Mutations in an antibody Fv directed at mitochondrial glutaredoxin-2

The binder covered a surface of mitochondrial glutaredoxin-2 from Endopterygota where a short, largely hydrophobic strand lies between helices bearing both charged and nonpolar side chains. All structures and binding effects described here were predicted by a model, and none is an experimental finding.

Target sequence: MSSKKLDLVKKLIESDFVVIFSKTFCPHCNVTKNIFEDIDQNFTAIELDRRKDCEEIQKVLKRITGARTVPRVFVNGVFIGGASDVKELYENGDLLKYLNNYNRT

Starting Fv: VH: EVQLVQSGAEVKKPGESLKISCQAFGYDFILYPTEWIRQMPGQGLEWIGLINLFLSRINYNENFKGQATLSADKSSSTAYLQWSSLKASDTAMYFCARPGGKSATLFRLAYWGQGTMVTVSS VL: DVVMTQTPLSLPVTPGEPASISCTSGQSLAEYVPSSSLHWYLQKPGQSPKLLIYKVSNRFSGVPDRFSGSGSGTDFTLKISRVEAEDVGVYFCSQRLGTPITFGQGTKLEIK

Co-folded model of the target and the binder:
């Protein structure tokens, strides 16, 4: 794994307020996108299955998040979890609190 | 095993500066923020700030902006707290700490250094 | 900043008896503390603080099951079902809705 791919992933993470590393066919990824849509939160999805460097990016995601699975969800550069984590935050009312306080993490 | 090892106790005079260290072991230092907390004698805990090397971010408690400076050396896996122009009221135990995981939902302070006692007296 | 208020500040307990510590986010409506940000720490005499309970009710690794946490909204409780001599120290609640982290003033648990 090269430092170039770590830098690329960092740039992708910082490219929008909400960034979702995703695969186009993933049901968990679609649920996660629907949650952000439900709360009117714009996001950027990085569709890994449509990239030539998918495997390299997933290796970096494993290093920086602890898992290579999708979705990997970032808010203001900070990893907040996968699909089950986002769903939990949404259902208990904490997701909007994290979004509204992003500049303090 | 995750471990944070701090530099030894210091005795300072008012107006002097401070630089204490916190060396990380057993984890990837760049991937976790290092956070700093102080505890004045017989009192509670005050959060000073954090340094996040992966995101290239430093956040300070507003009460300590201009006094505290956070830095780190990636090659030695060491974080530093600097304090300019110490006052007697800065006498405290200073701790470094790291959150429990990489996710924002894991940002509780799970691992703490042993503390560095700083005494400021004339 | 979110103000965290603990009661009692001093808690003498007979060994084997239960103990209960309360943590309340401040009286202002703006200081509602979400459950995902509420944690408890124990600082034993001469030691650094150690994480005890995270996200209201989850025991950190190695924490005995006699410790439990509960609560919601602005009111949270730490309970020890049977106090042991090793449980002496100062208990802190904290919140982290972002930065800064704020701590309760501490509850000193000691053996009668």
């Amino acid at each position: 794994m090269s430092s170039k791919k770590l830098d690329l992933v960092k740039k992708l993470i910082e490219s929008d307020f909400v960034v979702i590393f995703s695969k186009t066919f993933c049901p968990h990824c679609n649920v996660t996108k629907n949650i952000f849509e439900d709360i009117d939160q714009n996001f950027t999805a990085i569709e890994l299955d449509r990239r030539k460097d998918c495997e390299e990016i997933q290796k970096v995601l494993k290093r920086i998040t602890g898992a290579r699975t999708v979705p990997r969800v970032f808010v203001n550069g900070v990893f907040i979890g996968g699909a089950s984590d986002v769903k939990e935050l949404y259902e208990n009312g904490d997701l909007l609190k994290y979004l509204n306080n992003y500049n303090r993490t | 095993e995750v471990q944070l090892v701090q530099s030894g106790a210091e005795v300072k005079k008012p107006g002097e500066s401070l630089k204490i260290s916190c060396q990380a072991f057993g984890y990837d230092f760049i991937l976790y923020p290092t956070e700093w907390i102080r505890q004045m004698p017989g009192q509670g805990l005050e959060w000073i700030g954090l340094i996040n090397l992966f995101l290239s971010r430093i956040n300070y408690n507003e009460n300590f902006k201009g006094q505290a400076t956070l830095s780190a050396d990636k090659s030695s896996s060491t974080a530093y707290l600097q304090w300019s122009s110490l006052k007697a009221s800065d006498t405290a135990m200073y701790f470094c700490a790291r959150p429990g995981g990489k996710s924002a939902t894991l940002f509780r302070l799970a691992y703490w250094g042993q503390g560095t006692m700083v005494t400021v007296s004339s | 900043d979110v103000v965290m208020t603990q009661t009692p500040l001093s808690l003498p307990v007979t060994p084997g008896e239960p103990a209960s510590i309360s943590c309340t986010s401040g009286q202002s409506l703006a200081e509602y503390v979400p459950s995902s940000s509420l944690h408890w720490y124990l600082q034993k005499p001469g030691q650094s603080p150690k994480l005890l309970i995270y996200k209201v009710s989850n025991r950190f690794s190695g924490v005995p099951d006699r410790f439990s946490g509960s609560g919601s909204g602005t009111d949270f409780t730490l309970k020890i079902s049977r106090v042991e001599a090793e449980d002496v120290g100062v208990y802190f609640c904290s919140q982290r809705l972002g930065t800064p982290i704020t701590f309760g003033q501490g509850t000193k648990l000691e053996i009668k």

Binder residues are marked HC (heavy chain) or LC (light chain) and numbered sequentially along each chain, not by an antibody scheme. Each round mutated the template, meaning the best design so far, which was initially the starting Fv.

Round 1 combined HC Thr105 to Tyr with LC Leu97 to Val. The threonine had rested against target Leu89, and the leucine against target Lys97 and Asn101. The prediction amounted to a large loss for binding. No reliable complex emerged. A rigid tyrosine ring may have fitted poorly, although the shorter LC side chain could also have been responsible.

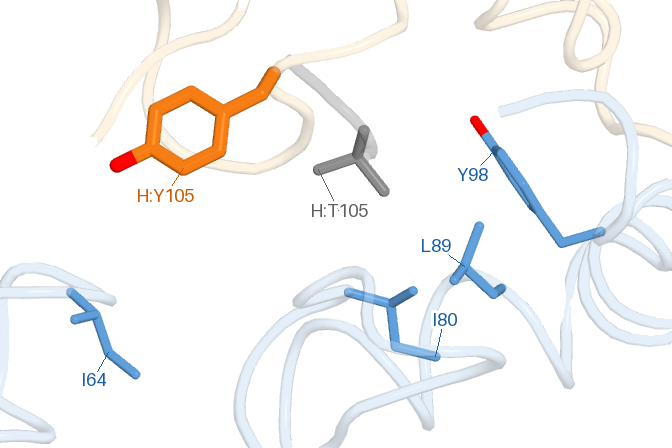
HC Thr105 to Tyr overlaid on the template's pose, with the old side chain gray, the new one orange, and target Ile64, Ile80, Leu89 and Tyr98 blue. Each close-up shows one of several predicted models, with close polar atoms joined by dashes; the text counts only contacts that most of the models share.

Round 2 changed HC Leu31 to Ile and HC Ala104 to Tyr. The leucine had touched target Arg63 and Ile64, while the alanine shared a backbone hydrogen bond with target Phe79. The resulting Fv was predicted to bind far more loosely than the template. Its placement was uncertain, possibly because closely paired backbones leave little room for a ring.

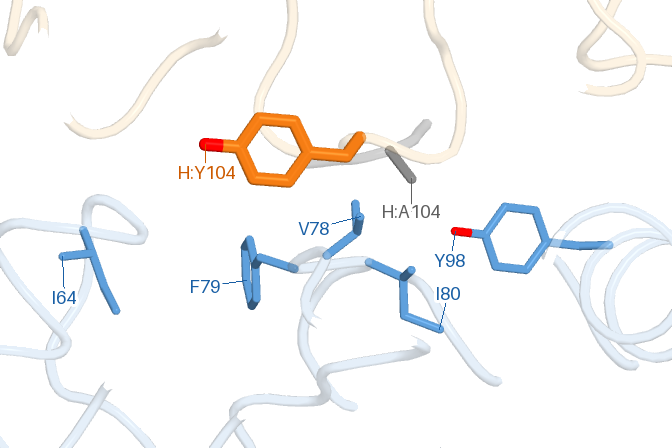
HC Ala104 to Tyr, with target Val78, Phe79 and Ile80.

Round 3 introduced HC Phe107 to Glu and LC Ser36 to Glu. The phenylalanine had contacted target Val78, and the serine had hydrogen-bonded to target Asp94. The computed consequence was greatly weakened binding. The model found no convincing pose. Either carboxylate could have been unfavorable, one facing a hydrophobic residue and the other an acid.

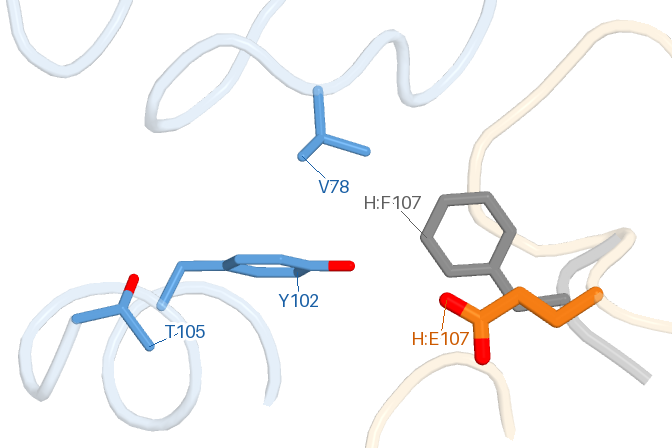
HC Phe107 to Glu, with target Val78, Tyr102 and Thr105.

Round 4 made HC Leu31 to Tyr, HC Leu55 to Tyr and LC Lys55 to Leu. The leucines had met target Arg63 and Ile64, and target Gly77, respectively, and the lysine had formed a salt bridge with target Glu88. The mutations severely compromised predicted affinity. Without a dependable structure, crowding by the tyrosines could not be distinguished from loss of the charge pair.

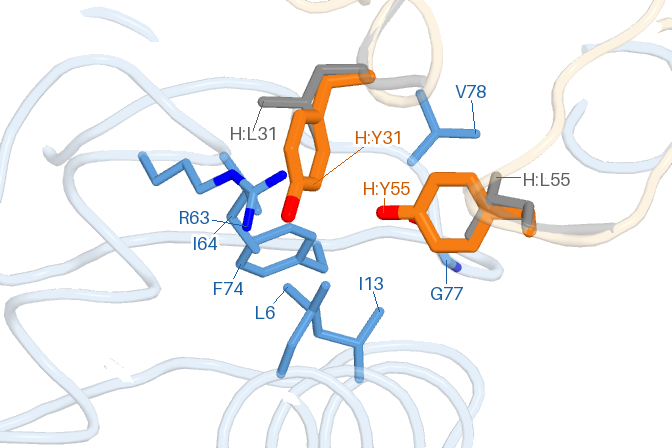
HC Leu55 to Tyr and HC Leu31 to Tyr overlaid on the template's pose, near target Arg63, Ile64 and Gly77.

Round 5 paired HC Leu55 to Asn with LC Pro34 to His, replacing residues that lay against target Gly77 and Lys97, respectively. The model suggested that affinity was much lower than before. New contacts could not be assigned, but both mutations exchanged nonpolar surface for polar groups, which may have been costly to bury.

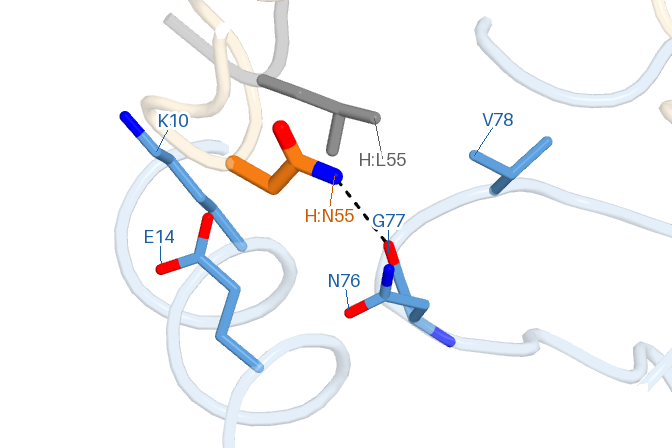
HC Leu55 to Asn, with target Glu14, Asn76 and Gly77.

Round 6 tested HC Ser103 to Asp with LC Ser36 to Thr. The HC serine had touched target Phe79 and hydrogen-bonded to the backbone of target Ile80; the LC serine had bonded to target Asp94. Binding was expected to decrease sharply, leaving the starting Fv as the template. No pose was trustworthy. Aspartate lacks serine's hydroxyl donor and may have suited the strand poorly.

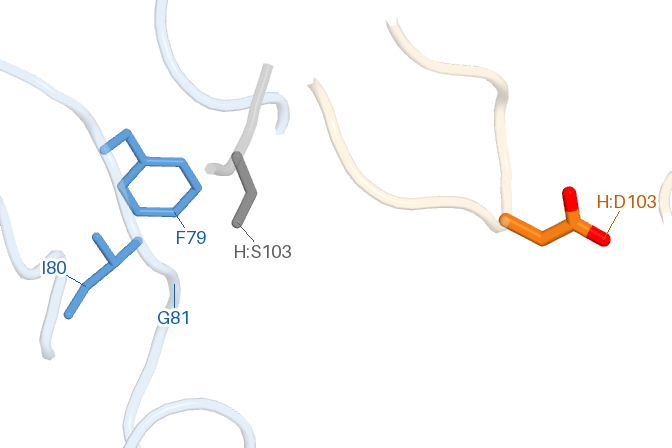
HC Ser103 to Asp overlaid on the template's pose, beside target Phe79, Ile80 and Gly81.

Round 7 combined HC Asp28 to Glu, HC Pro99 to Asp and HC Thr105 to Leu. The original aspartate had formed a salt bridge with target Arg63, the proline had no stable contact, and the threonine had touched target Leu89. The prediction was a large gain for binding, and this variant became the template.

HC Glu28 kept the salt bridge and also lay against target Arg63, while HC Asp99 stayed out of steady contact. HC Leu105 reached target Ile80, Tyr98 and Tyr102, and LC Tyr32 and Ser36 gained hydrogen bonds to target Asn101 and Tyr98, respectively. Leucine plausibly fitted this hydrophobic patch better than small threonine or bulky tyrosine, although its contribution was not isolated.

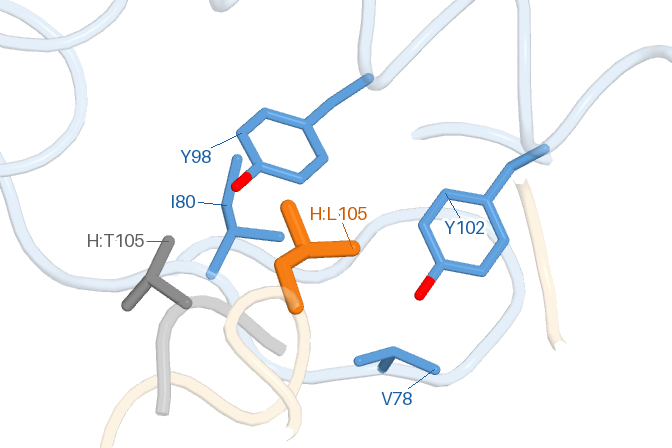
HC Thr105 to Leu, with the earlier binder overlaid on the new pose, near target Ile80, Tyr98 and Tyr102.

Round 8 introduced HC Lys102 to Leu, LC Glu31 to Tyr and LC Ser36 to Asn. The lysine had grazed target Thr65 and Phe79, the glutamate had grazed target Lys97, and the serine had hydrogen-bonded to target Asp94 and Tyr98. The variant was modelled as a far looser binder than the template. HC Leu102 settled against target Ile64 and Thr65, but LC Asn36 made no lasting contact and LC Tyr32 lost its bond to target Asn101. The lost hydrogen bonds probably outweighed the new packing.

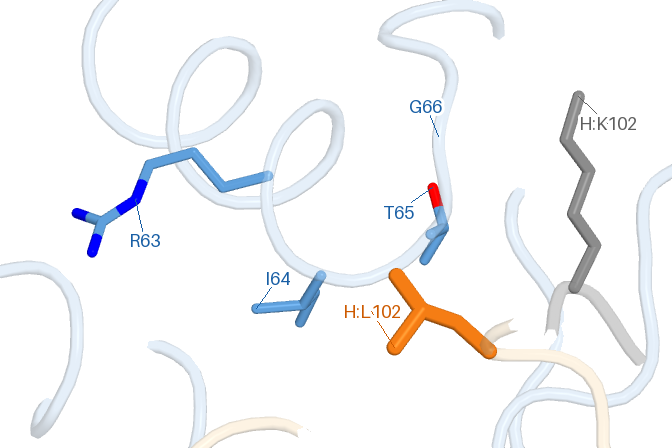
HC Lys102 to Leu, with target Arg63, Ile64, Thr65 and Gly66.

Round 9 changed HC Arg57 to Asn and HC Ala104 to Trp. These residues had hydrogen-bonded to the target backbone at Asn76 and Phe79, respectively. The predicted consequence was much weaker binding. The Fv could not be placed reliably. As in round 2, a ring at HC position 104 may have obstructed backbone pairing, though losing the arginine could also have mattered.

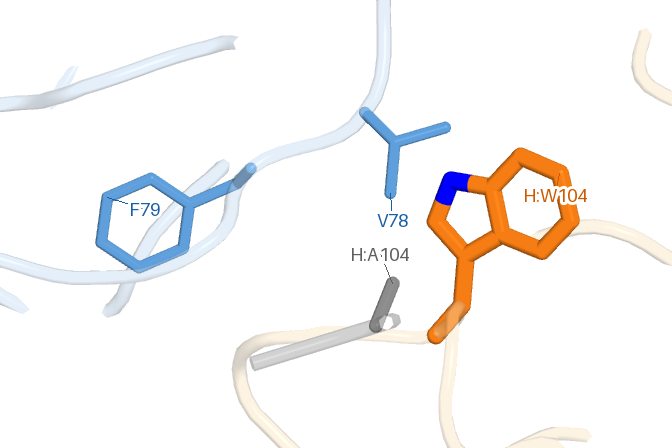
HC Ala104 to Trp, with target Val78 and Phe79.

Round 10 paired HC Leu55 to Trp with LC Ser36 to Thr. The leucine had contacted target Glu14 and Gly77, and the serine had bonded to target Asp94 and Tyr98. The mutations heavily compromised computed affinity. No credible complex formed, perhaps because one or both sites were too confined for added bulk.

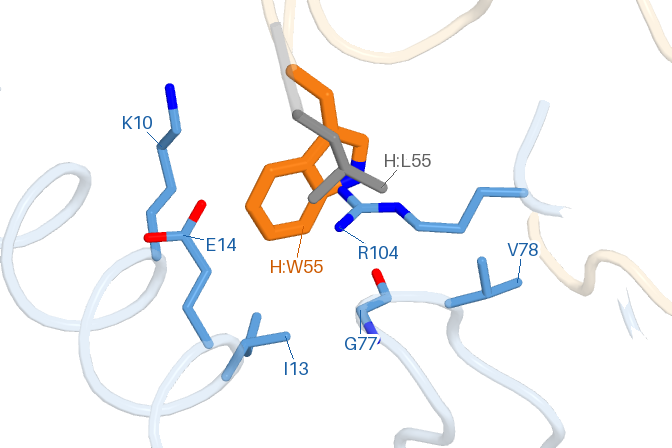
HC Leu55 to Trp, with target Ile13, Glu14 and Gly77.

Round 11 made HC Gly100 to Phe and LC Pro100 to Ser, at positions without steady target contact. The model suggested higher affinity than before, and both mutations were carried forward. Neither new residue engaged the target. HC Ser103 gained a hydrogen bond to the backbone of target Phe79 and the LC Val33 backbone bonded to target Lys97, while LC Leu97 left target Asn101. An indirect effect on loop shape seemed likely.

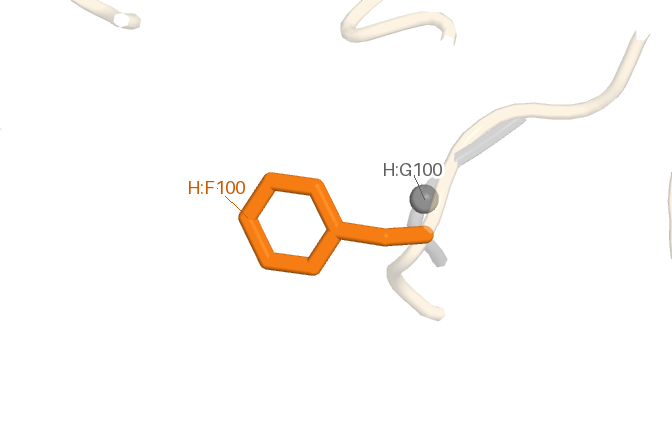
HC Gly100 to Phe, with no target residue near enough to draw.

Round 12 tested HC Leu31 to Phe with LC Phe60 to Ala. The leucine had touched target Arg63 and Ile64, whereas the LC phenylalanine had no persistent contact. Binding was expected to decrease relative to the template. HC Phe31 kept those neighbors and added target Leu6, and LC Arg96 reached target Tyr102, so the contacts did not explain the decline.

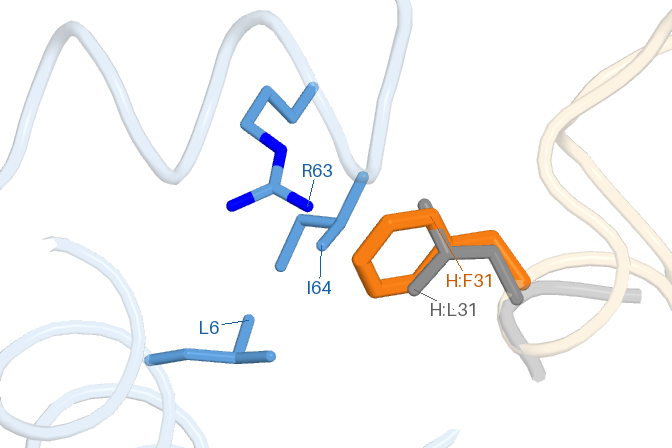
HC Leu31 to Phe, with target Leu6, Arg63 and Ile64.

Round 13 combined HC Arg57 to Ser with LC Pro34 to Tyr. The arginine had lain against target Asn76 and bonded to its backbone, and the proline had nestled among target Asp94, Lys97 and Tyr98. The prediction was a large loss for binding. The pose was unresolved. Serine may have been too short to replace the arginine, or tyrosine too large for the proline's site.

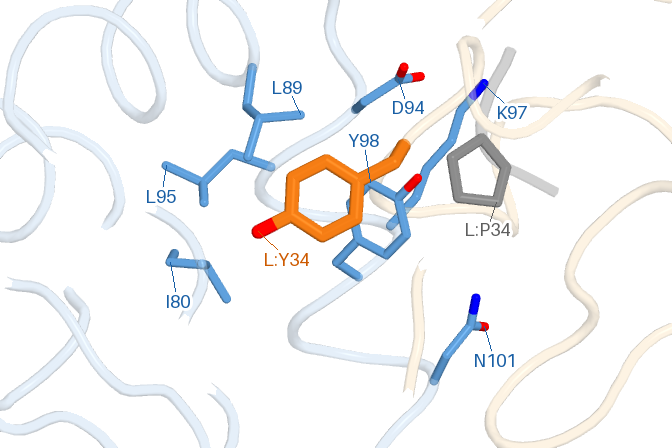
LC Pro34 to Tyr overlaid on the template's pose, near target Asp94, Lys97 and Tyr98.

Round 14 introduced HC Leu106 to Lys and HC Arg108 to Tyr. The leucine had touched target Tyr98, and the arginine had no stable contact. The resulting Fv was predicted to bind more tightly and became the template. Neither new side chain held a target contact. However, HC Ala104 regained its backbone bond with target Phe79, HC Ser103 shifted its bond from target Phe79 to Ile80, and HC Leu105 met target Asp85. Better seating of this loop may have outweighed packing lost at target Asn76 and Gly66.

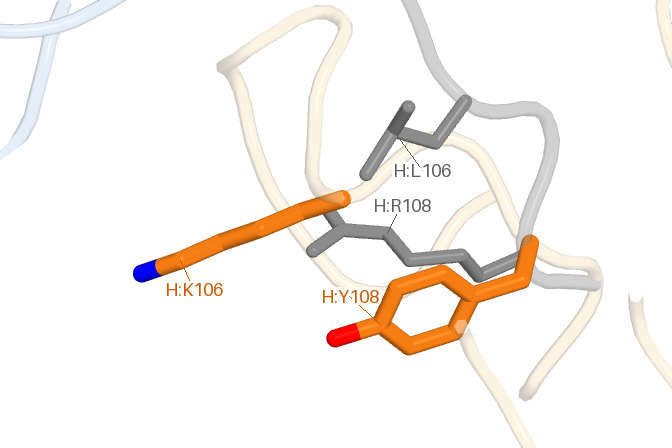
HC Leu106 to Lys and HC Arg108 to Tyr, with the earlier binder overlaid on the new pose and no target residue near enough to draw.

Round 15 changed LC Glu31 to Asp and LC Pro34 to Leu. The glutamate had brushed target Lys97 and Asn100, and the proline had contacted target Asp94, Lys97 and Tyr98. The computed consequence was roughly preserved binding, and the template was retained. Both replacements kept the same partners, suggesting that an aliphatic chain could stand in for proline, although HC Leu105 lost touch with target Tyr98.

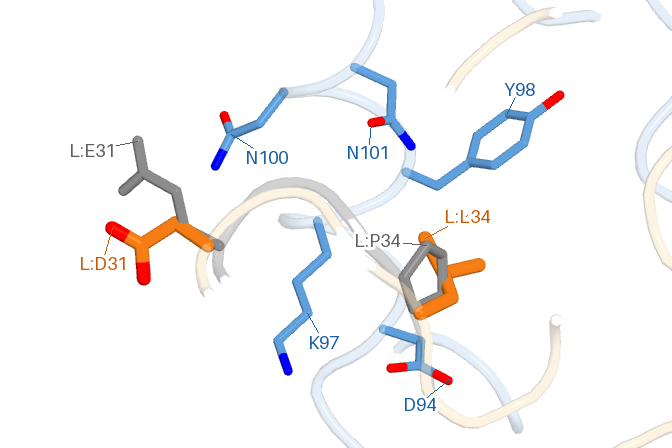
LC Pro34 to Leu and LC Glu31 to Asp, with target Asp94, Lys97, Tyr98 and Asn100.

Round 16 made LC Glu31 to His and LC Pro34 to Met, starting from the same contacts. The mutations essentially spared predicted affinity and were not adopted. LC His31 formed a backbone hydrogen bond to target Asn100, while LC Met34 touched target Asp94 and Tyr98 but not Lys97. HC Leu105 again left target Tyr98, so small gains and losses may have cancelled.

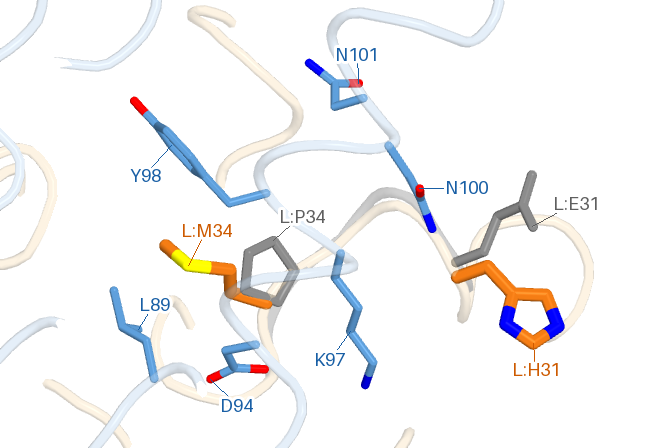
LC Pro34 to Met and LC Glu31 to His, with target Asp94, Lys97, Tyr98 and Asn100.

Round 17 paired LC Tyr32 to Asn with LC Ser35 to Thr. The tyrosine had rested on target Asn100 and bonded through its backbone to target Asn101; the serine had skimmed target Asp94. The model left affinity about where it was, and the template stood. LC Asn32 kept the backbone bond, which needs no ring. LC Thr35 hydrogen-bonded to target Asp94, possibly compensating as LC Ser36 lost its bond to that residue.

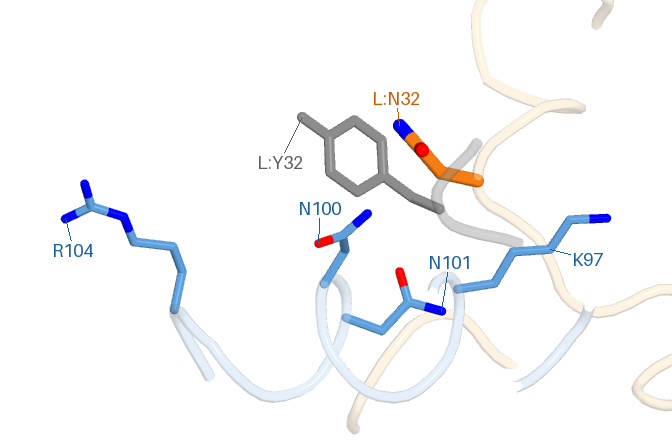
LC Tyr32 to Asn, with target Lys97, Asn100, Asn101 and Arg104.

Round 18 tested HC Ser103 to Leu with LC Thr99 to Ser. The HC serine had touched target Phe79 and bonded to the backbone of target Ile80, while the threonine had no steady contact. Binding was expected to fall far below that of the template. HC Leu103 lay against both strand residues without the hydrogen bond, and LC Ser99 remained disengaged. Loss of the HC hydroxyl was the likelier cause, consistent with round 6.

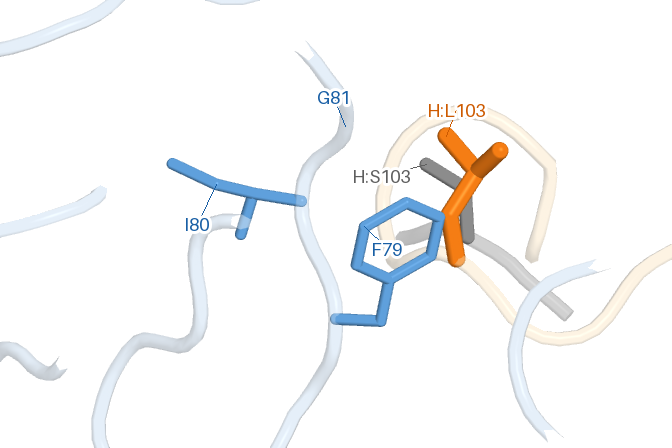
HC Ser103 to Leu, with target Phe79, Ile80 and Gly81.

The best design overall came from round 14. It carried HC Asp28 to Glu, Pro99 to Asp, Gly100 to Phe, Thr105 to Leu, Leu106 to Lys and Arg108 to Tyr, together with LC Pro100 to Ser. Its interface was modelled with confidence, and its predicted binding was far better than that of the starting Fv.

Final Fv: VH: EVQLVQSGAEVKKPGESLKISCQAFGYEFILYPTEWIRQMPGQGLEWIGLINLFLSRINYNENFKGQATLSADKSSSTAYLQWSSLKASDTAMYFCARDFGKSALKFYLAYWGQGTMVTVSS VL: DVVMTQTPLSLPVTPGEPASISCTSGQSLAEYVPSSSLHWYLQKPGQSPKLLIYKVSNRFSGVPDRFSGSGSGTDFTLKISRVEAEDVGVYFCSQRLGTSITFGQGTKLEIK

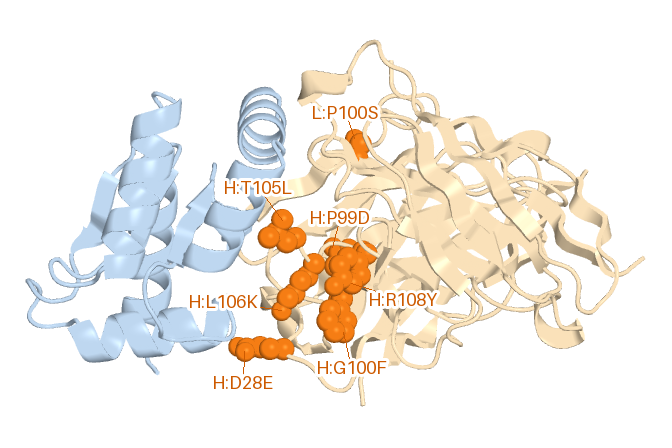
The final complex, with the target pale blue, the binder pale orange and side chains that differ from the start as orange spheres.

Because mutations always came in groups, preferences at single positions remain inferences. The predictions favored an HC loop fitted closely to the target strand, with a small hydroxyl at HC Ser103, a small side chain at HC Ala104, and hydrophobic packing from HC Leu105 and Phe107. Changes at nearby loop positions without direct contacts also accompanied gains. Around this core, the favored design paired HC Glu28 with target Arg63, placed HC Leu31 and Leu55 against target Ile64 and Gly77, and reached the target backbone with the long, basic HC Arg57 and Lys102. HC Phe54 and Ser56, never varied, engaged the helix around target Lys10.

On the LC side, the predictions favored a small hydrogen-bonding residue near target Asp94, as LC Ser36 supplied, and accepted proline, leucine or methionine at position 34, with some freedom at positions 31 and 32. They disfavored variants with aromatic rings at HC 104, HC 105 or LC 34, acids facing the hydrophobic strand, or any of the tested replacements for HC Leu31, Leu55, Arg57, Lys102, Ser103 or LC Ser36.